The target is a bacterial divalent cation tolerance protein, with the sequence: MRTAGLETAAEYCVVIVTTATEAEALSLADHLVAEHLAACVQILPIQSIYRWQGAVHRDPEWQLLIKTPIALFEPVRDRLLALHSYEVPEIIALPIIAGSPAYLNWIKEQTHKPSRG

The starting antibody Fv, numbered sequentially along each chain, is: VH: EVQLQESGPSLVKPSQTLSLTCSVTGDSVTSDYWSWIRKFPGNKLEYMGYILSSGLIYYHPSLKSRISITRDTSKNQYYLQLNSVTTEDTATYYCASFPGDVWGAGTTVTVSS VL: DIVLTQSPATLSVTPGDSVSLSCRASQSVGAFLHWYQQKSHESPRLLIKYAKFSESGIPSRFSGSGSGTDFTLSINSVETEDFGMYFCQQSLKYPATFGGGTKLEIK

In silico complex, binder last:
């Protein structure tokens, strides 16, 4: 029946951002959830290796995985930029090409959505 | 569903501490985000501060030296304490969910000798 | 702090009129602009969040538009229950700030 099951345009994404401290990650996550800009934020400790200002750096950081509708990417980005301590924070969105219907609907229900009225 | 109710004195003398309680029903005080907002005479609204589920607290910069927001899970309440009040603190005080989805009824506090 | 300027301060209208309430921010707030209604003897009620998204249960005659620094709340065909105060609020930069309000009153 689904001749091309992933041809439906993605409606949801995972937004990825990193922070220098766990406290910052928790603060960002709480704000996003409180403001209904994200359904869920998962926080993982990571190691980052990158080039910055002519040098290679290795730092422990915290990565946030933010589950939200694609339509909310811009307000999510703007919230992160307003609160983030980095001058050039990593903020990217990965489309969710498939997910269980109940979970995707839950993302919709936990974030704000347009009124039809 | 979620309901918020402010309680506390309606009259406080200058230099004293204003203490208000918000009683929460229909949700746990630890399962959401909570704020205090006040409305001055002349309809000016001010966000005083809020407490996040993580326990982090944010205060309006002009108030941070004299404001305290706390919560008590056993009573399902959260509190405002504002020290060293002046007549300029006369306002209607609201507890509300952060960022502002649900509001209490408000309580008017007059600071006067 | 981001200053929100609401105009006009007072709108006197007859039920059935359509009106627009303005909110201008001193610097860009992106889409982080929300509208509240406060009727006499009531607490504020959230009408519109993120400039244009109506809360559940808000009548369709209310709509919001704008981004950045200029925002509008429109009320199509004002009803008698709509009279009261209307506030805008920005939440992009802390401290979150409110506009001074527009009073919608019967002519």
């Amino acid at each position: 029946m689904r001749t091309a099951g992933l041809e439906t345009a993605a409606e949801y994404c995972v937004v990825i951002v990193t922070t220098a401290t766990e406290a910052e990650a928790l603060s960002l996550a709480d704000h996003l959830v409180a403001e209904h800009l994200a359904a869920c934020v998962q926080i993982l400790p990571i190691q980052s290796i990158y080039r910055w200002q002519g040098a290679v750096h290795r730092d422990p950081e915290w990565q946030l995985l933010i589950k939200t509708p694609i339509a909310l990417f811009e307000p999510v980005r703007d919230r992160l930029l307003a609160l983030h301590s980095y001058e050039v924070p990593e903020i990217i969105a990965l489309p969710i090409i498939a997910g269980s219907p109940a979970y995707l609907n839950w993302i919709k229900e936990q974030t704000h959505k347009p009124s039809r009225g | 569903e979620v309901q918020l109710q402010e309680s506390g004195p309606s009259l406080v003398k200058p230099s004293q501490t204003l203490s208000l309680t918000c009683s929460v029903t229909g949700d746990s005080v630890t399962s959401d985000y909570w704020s205090w907002i006040r409305k001055f005479p002349g309809n000016k609204l001010e966000y005083m501060g809020y407490i996040l589920s993580s326990g982090l607290i944010y205060y309006h910069p002009s108030l941070k030296s004299r404001i305290s927001i706390t919560r008590d899970t056993s009573k399902n309440q959260y509190y405002l304490q504002l020290n060293s009040v002046t007549t300029e603190d006369t306002a209607t005080y609201y507890c509300a969910s952060f960022p502002g989805d649900v509001w209490g009824a408000g309580t008017t506090v007059t600071v006067s000798s | 702090d981001i200053v929100l300027t609401q105009s006009p301060a007072t709108l006197s209208v007859t039920p059935g009129d359509s009106v627009s309430l303005s909110c201008r921010a001193s610097q860009s707030v992106g889409a982080f602009l929300h509208w509240y209604q406060q009727k006499s003897h009531e607490s504020p009620r959230l009408l519109i969040k993120y400039a244009k998204f109506s809360e559940s249960g808000i009548p369709s005659r209310f709509s919001g538009s704008g981004s950045g620094t200029d925002f509008t709340l429109s009320i199509n065909s004002v009803e008698t229950e709509d009279f009261g105060m209307y506030f805008c609020q920005q939440s992009l930069k802390y401290p979150a700030t409110f506009g001074g309000g527009t009073k919608l009153e019967i002519k």

All structures and effects described here are predictions from a structural model, plausible but not verified by measurement.

The first variant, heavy L to Q at position 56 in CDR-H2, is probably indistinguishable from the parent. The leucine rests against target S27, and the glutamine hydrogen-bonds to it instead. Elsewhere, light Y94 loses its hold on target E35 and R79, which may offset any benefit. The parent is kept.

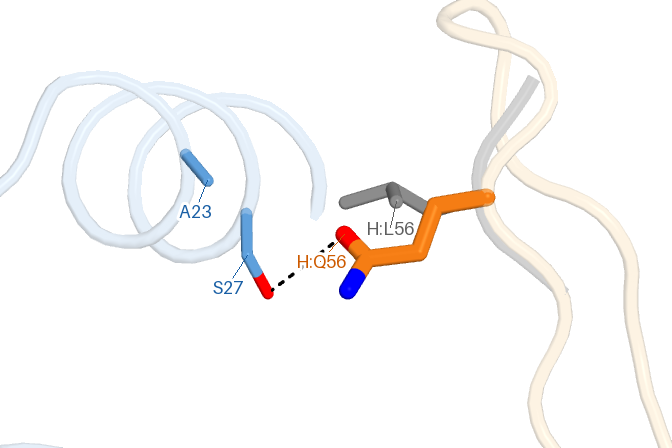
Heavy L56Q near target A23 and S27, with the old side chain gray, the new one orange and target residues blue. Each close-up shows one of several predicted models, with close polar atoms joined by dashes; some don't hold up in repeat predictions, and the text doesn't count them.

After light K to Y at position 52 in CDR-L2, the predicted interaction is essentially undisturbed. Neither side chain makes steady contact with the target, and the loss of a hydrogen bond from light Y94 to target E35 has no evident cost. The substitution is not retained.

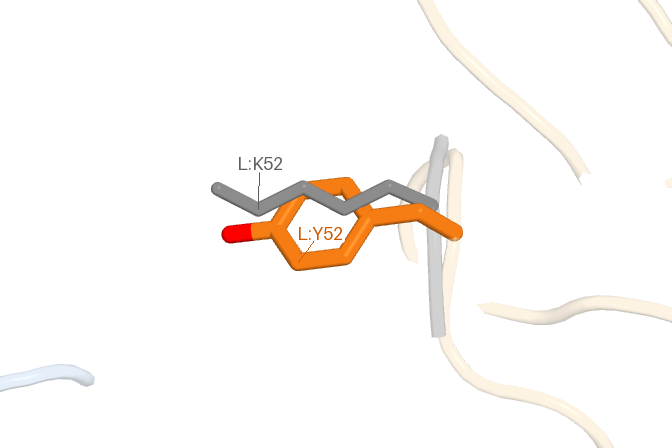
Light K52Y, with no target residue close enough to be drawn.

When light F to L at position 32 in CDR-L1 is modeled, the complex is stabilized. The leucine gives up the ring's contact with target L37 but still lies against P75, D78 and R79. Neighboring light A31 now touches target P75 and hydrogen-bonds to D78 through its backbone, suggesting that the smaller side chain lets the loop settle against this helix. Heavy F98 also shifts from target H31 to E35. This variant becomes the parent.

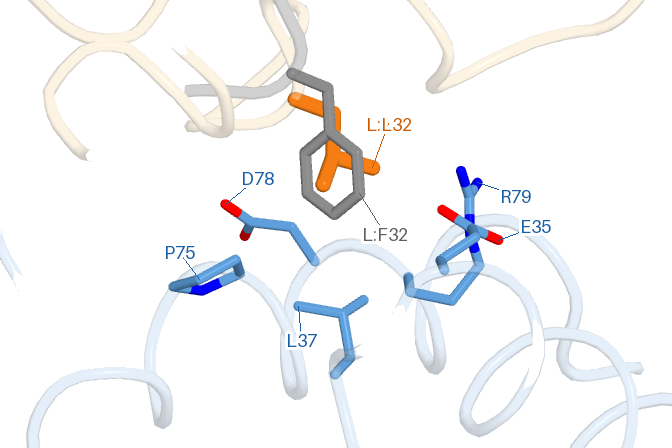
Light F32L with target L37, P75, D78 and R79.

With heavy Y to W at position 33 in CDR-H1, the predicted association deteriorates. The tyrosine sits against target V33 and A34, whereas the tryptophan covers H31 and A34. The larger ring may displace CDR-H2, since heavy Y50 and Y58 lose their contacts with target H31 and heavy L52 leaves target D30. The parent stands.

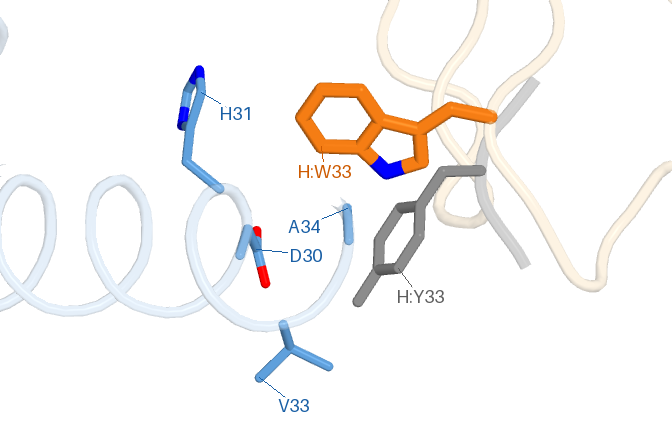
Heavy Y33W with target D30, H31, V33 and A34.

A variant combining heavy Y to F at position 50, heavy Y to S at position 58 and light S to H at position 54 behaves as a compromised binder in the model. Both CDR-H2 tyrosines contact target H31, with hydrogen bonds from heavy Y50 to H31 and from heavy Y58 to target S27. None of the replacements engages the target. Heavy F98 and P99 also lose contacts with target A34 and E35, and a new salt bridge from heavy D32 to target K113 apparently fails to compensate. The variant is dropped.

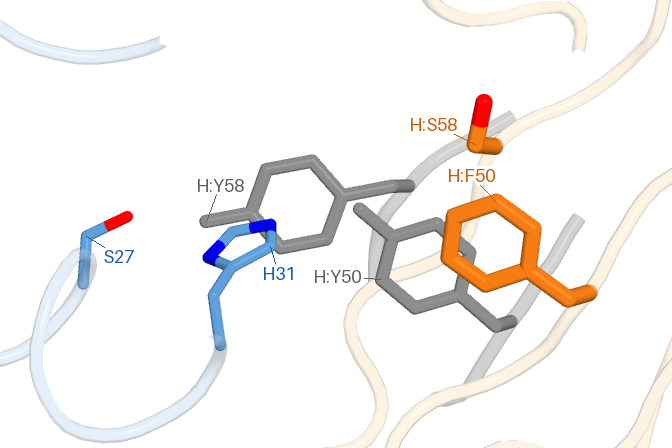
Heavy Y58S and Y50F with target S27 and H31.

The variant with heavy Y to W at position 33, L to G at position 56 and G to L at position 100 is predicted to bind more tightly than the parent. The tryptophan now spans target D30 as well as H31 and A34, although the same CDR-H2 contacts are lost as before. Positions 56 and 100 make no steady target contact before or after. Because the tryptophan alone is unfavorable, one or both companions presumably help indirectly, perhaps through loop shape. All three substitutions are carried forward.

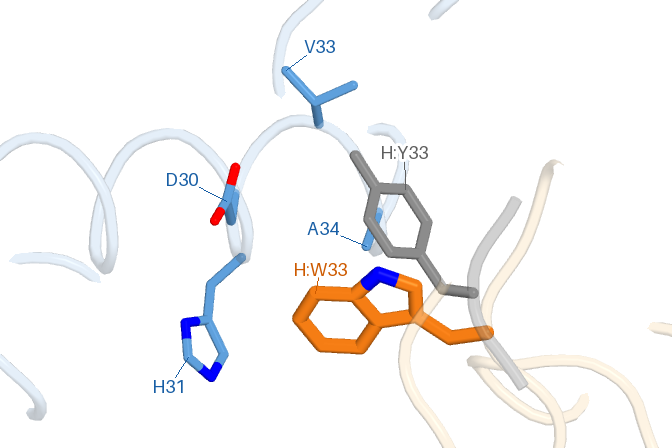
Heavy Y33W with target D30, H31, V33 and A34.

Following heavy I to T at position 57, light A to T at position 31 and light A to I at position 51, the predicted interaction is reinforced. Light T31 gives up the alanine's contact with target P75 but keeps the backbone hydrogen bond to D78 and adds one from its hydroxyl, a natural partner for a carboxylate. The other two positions stay off the target, and light Y50 loses a bond to the backbone of target E35. The hydroxyl is a plausible contributor, though its effect is not isolated. This variant is the new parent.

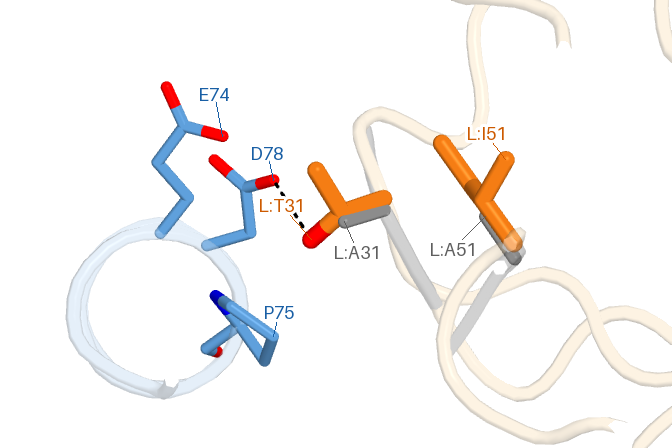
Light A31T and A51I with target E74, P75 and D78.

When heavy Y to T at position 58 is modeled, the complex is largely unaffected. In the current parent this tyrosine no longer engages the target, and neither does the threonine, so the ring appears dispensable. The parent is unchanged.

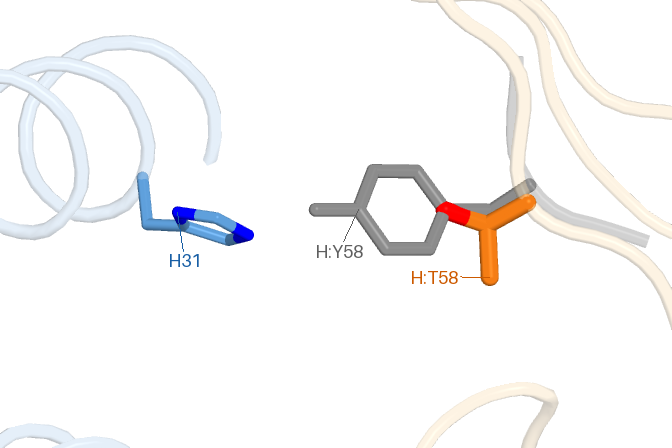
Heavy Y58T near target H31.

With heavy F to Y at position 98, light T to W at position 31 and light Y to R at position 50, the predicted association deteriorates sharply. Heavy Y98 in CDR-H3 stays on target A34 and E35 and gains hydrogen bonds to E35 and R116. However, light W31 trades the hydroxyl bond to target D78 for contacts with E74 and P75, and neighboring light L32 loses P75 and D78. Light R50 keeps target P75 but lacks the tyrosine's contacts with E35 and L37. These losses seem to outweigh the new bonds, and the variant is discarded.

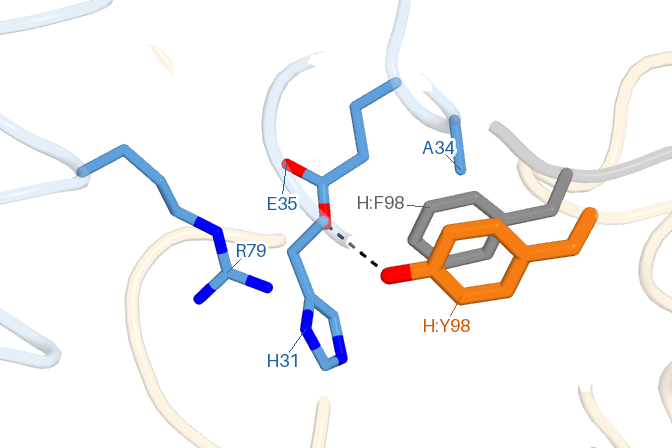
Heavy F98Y with target H31, A34, E35 and R79.

The single substitution light T to L at position 31 yields a severely compromised binder in the model. The leucine lies against target E74 and P75 and preserves the backbone bond to D78, but it has no hydroxyl to offer the carboxylate. As the tryptophan also hints, this acidic patch appears to suit a small polar residue better than a bulky hydrophobic one. The threonine stays.

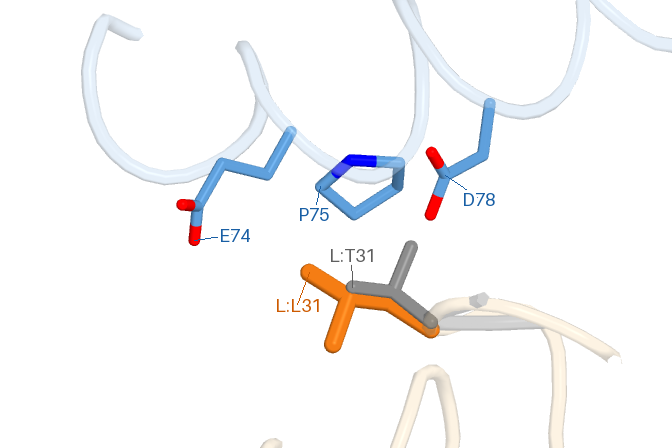
Light T31L with target E74, P75 and D78.

A variant with light F to L at position 53, S to L at position 91 and L to V at position 92 is expected to bind more loosely than the parent. Light F53 in CDR-L2 covers target A71 and L72, while the leucine only grazes L72. In CDR-L3, light L91 retains the backbone bond to target R79 but loses the serine's side-chain bond, and the shorter V92 scarcely reaches target A82. Any of these losses could contribute, and none of the substitutions is kept.

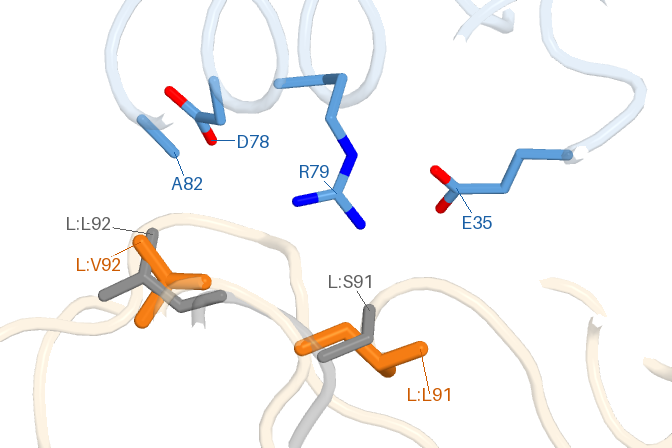
Light L92V and S91L with target E35, D78, R79 and A82.

After heavy S to E at position 97 in CDR-H3, the predicted interaction is about the same. Like the serine, the glutamate only brushes target R116, and no salt bridge forms despite the complementary charges. The parent is retained.

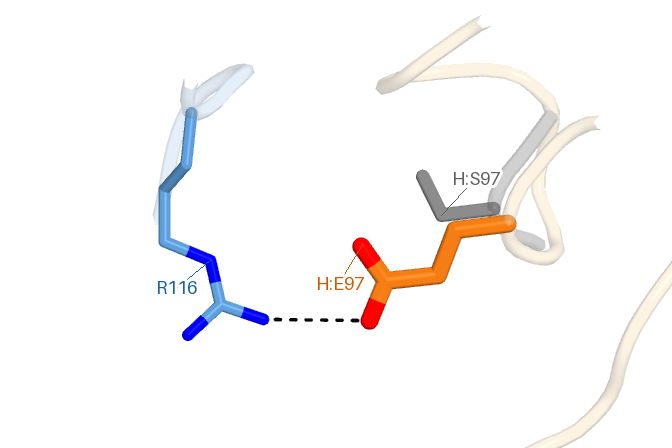
Heavy S97E near target R116.

When heavy F to S at position 98, heavy V to I at position 102 and light L to R at position 32 are modeled together, the complex is strongly destabilized. The model cannot place this variant reliably, so its contacts are unknown. In the parent, heavy F98 covers target A34 and E35, heavy V102 meets target R116, and light L32 lies on target P75, D78 and R79. Losing the hydrophobic side chains at heavy 98 and light 32 is a possible cause. The parent stands.

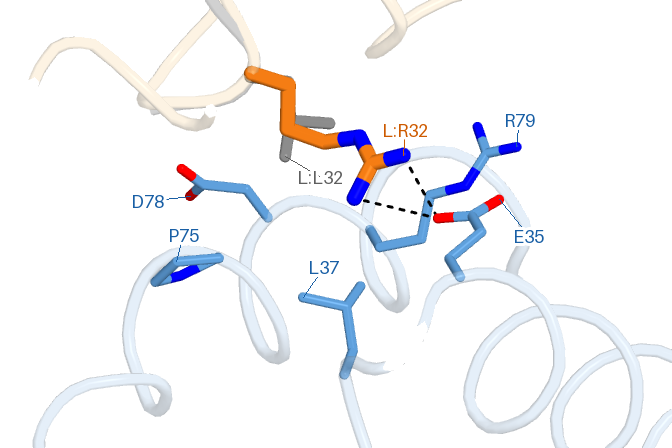
Light L32R with target L37, P75, D78 and R79.

With heavy W to G at position 33, heavy S to D at position 97 and light Y to H at position 50, the predicted association weakens greatly. Heavy D97 forms salt bridges with target K113 and R116, and CDR-H2 regains some contacts. The glycine, however, gives up all of the tryptophan's packing on target D30, H31 and A34. Light H50 keeps only target P75, and light S91 loses a bond to target R79. The added charge pairing apparently cannot make up for these losses, and the variant is dropped.

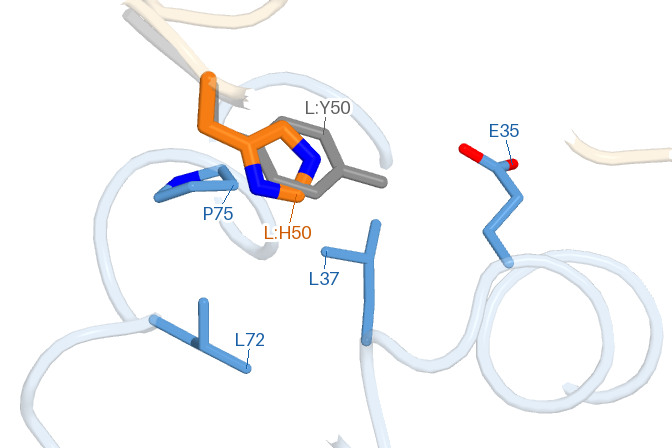
Light Y50H with target E35, L37, L72 and P75.

The variant with heavy S to D at position 97, light Y to M at position 50 and light Y to H at position 94 is a predicted weaker binder. The salt bridges to target K113 and R116 recur. Light M50 rests on target L72 and P75 but loses E35 and L37, light H94 lacks the tyrosine's faint contact with target R79, and light S91 again loses a bond to R79. Every replacement of light Y50 forfeits target E35 and L37, which suggests that the tyrosine matters, although it is never changed alone. The parent is kept.

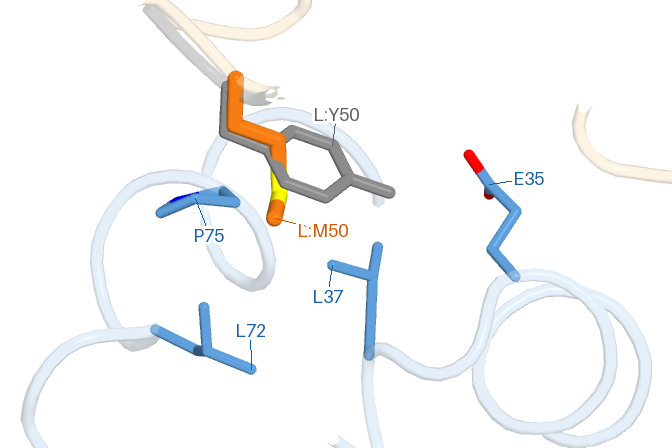
Light Y50M with target E35, L37, L72 and P75.

Combining heavy D to F at position 32, heavy F to M at position 98 and light G to H at position 30 is predicted to loosen binding substantially. Heavy M98 only skims target A34 and leaves E35, while heavy F32 loses the aspartate's marginal contact with target K113. Light H30 makes firmer contact with target D78 than the glycine does. The loss of aromatic packing at heavy 98 is a likely contributor, but the substitutions cannot be separated. None is retained.

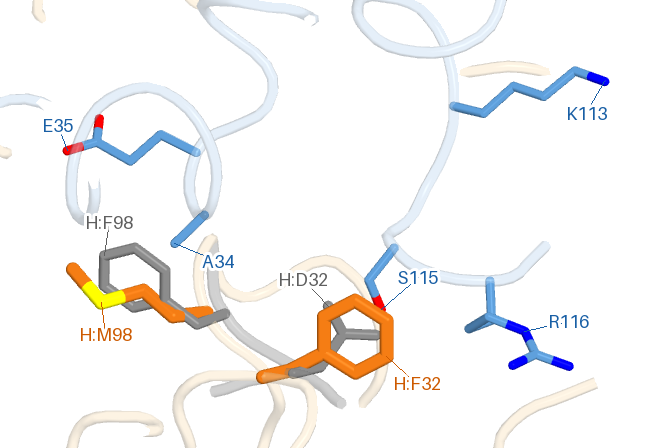
Heavy F98M and D32F with target A34, E35, K113 and R116.

The best design carries heavy Y33W, L56G, I57T and G100L with light A31T, F32L and A51I. It has a confidently modeled interface and is predicted to bind far better than the starting antibody. Its sequence is: VH: EVQLQESGPSLVKPSQTLSLTCSVTGDSVTSDWWSWIRKFPGNKLEYMGYILSSGGTYYHPSLKSRISITRDTSKNQYYLQLNSVTTEDTATYYCASFPLDVWGAGTTVTVSS VL: DIVLTQSPATLSVTPGDSVSLSCRASQSVGTLLHWYQQKSHESPRLLIKYIKFSESGIPSRFSGSGSGTDFTLSINSVETEDFGMYFCQQSLKYPATFGGGTKLEIK

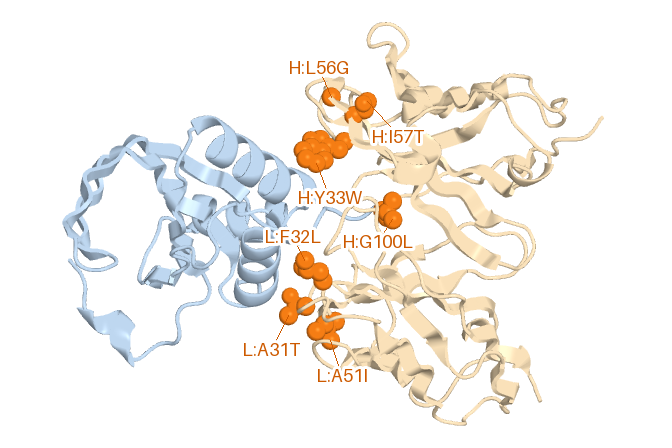
The final complex, with the target pale blue, the binder pale orange and side chains that differ from the start as orange spheres.

The predictions favor a binder that holds two helical patches of this target. On target D30, H31, A34 and E35, they favor aromatic packing from heavy W33 and F98, supported by heavy P99, with the tryptophan succeeding only alongside heavy G56 and L100. On target P75, D78 and R79, they favor leucine over phenylalanine at light 32 and small hydroxyl-bearing residues at light 31 and 91. Light Y50 links the patches, hydrogen-bonding to target E35 while covering L37 and P75. At the edges, hydrophobic light F53 and L92 cover target A71, L72 and A82, and heavy D101 pairs with target R116, against which heavy V2 and V102 rest.

The clearest change to avoid is a bulky hydrophobic residue at light 31. Replacing heavy W33, heavy F98 or light Y50 also appears unfavorable, although that evidence comes from combined substitutions. Extra salt bridges to target K113 and R116 do not rescue variants that give up these central contacts.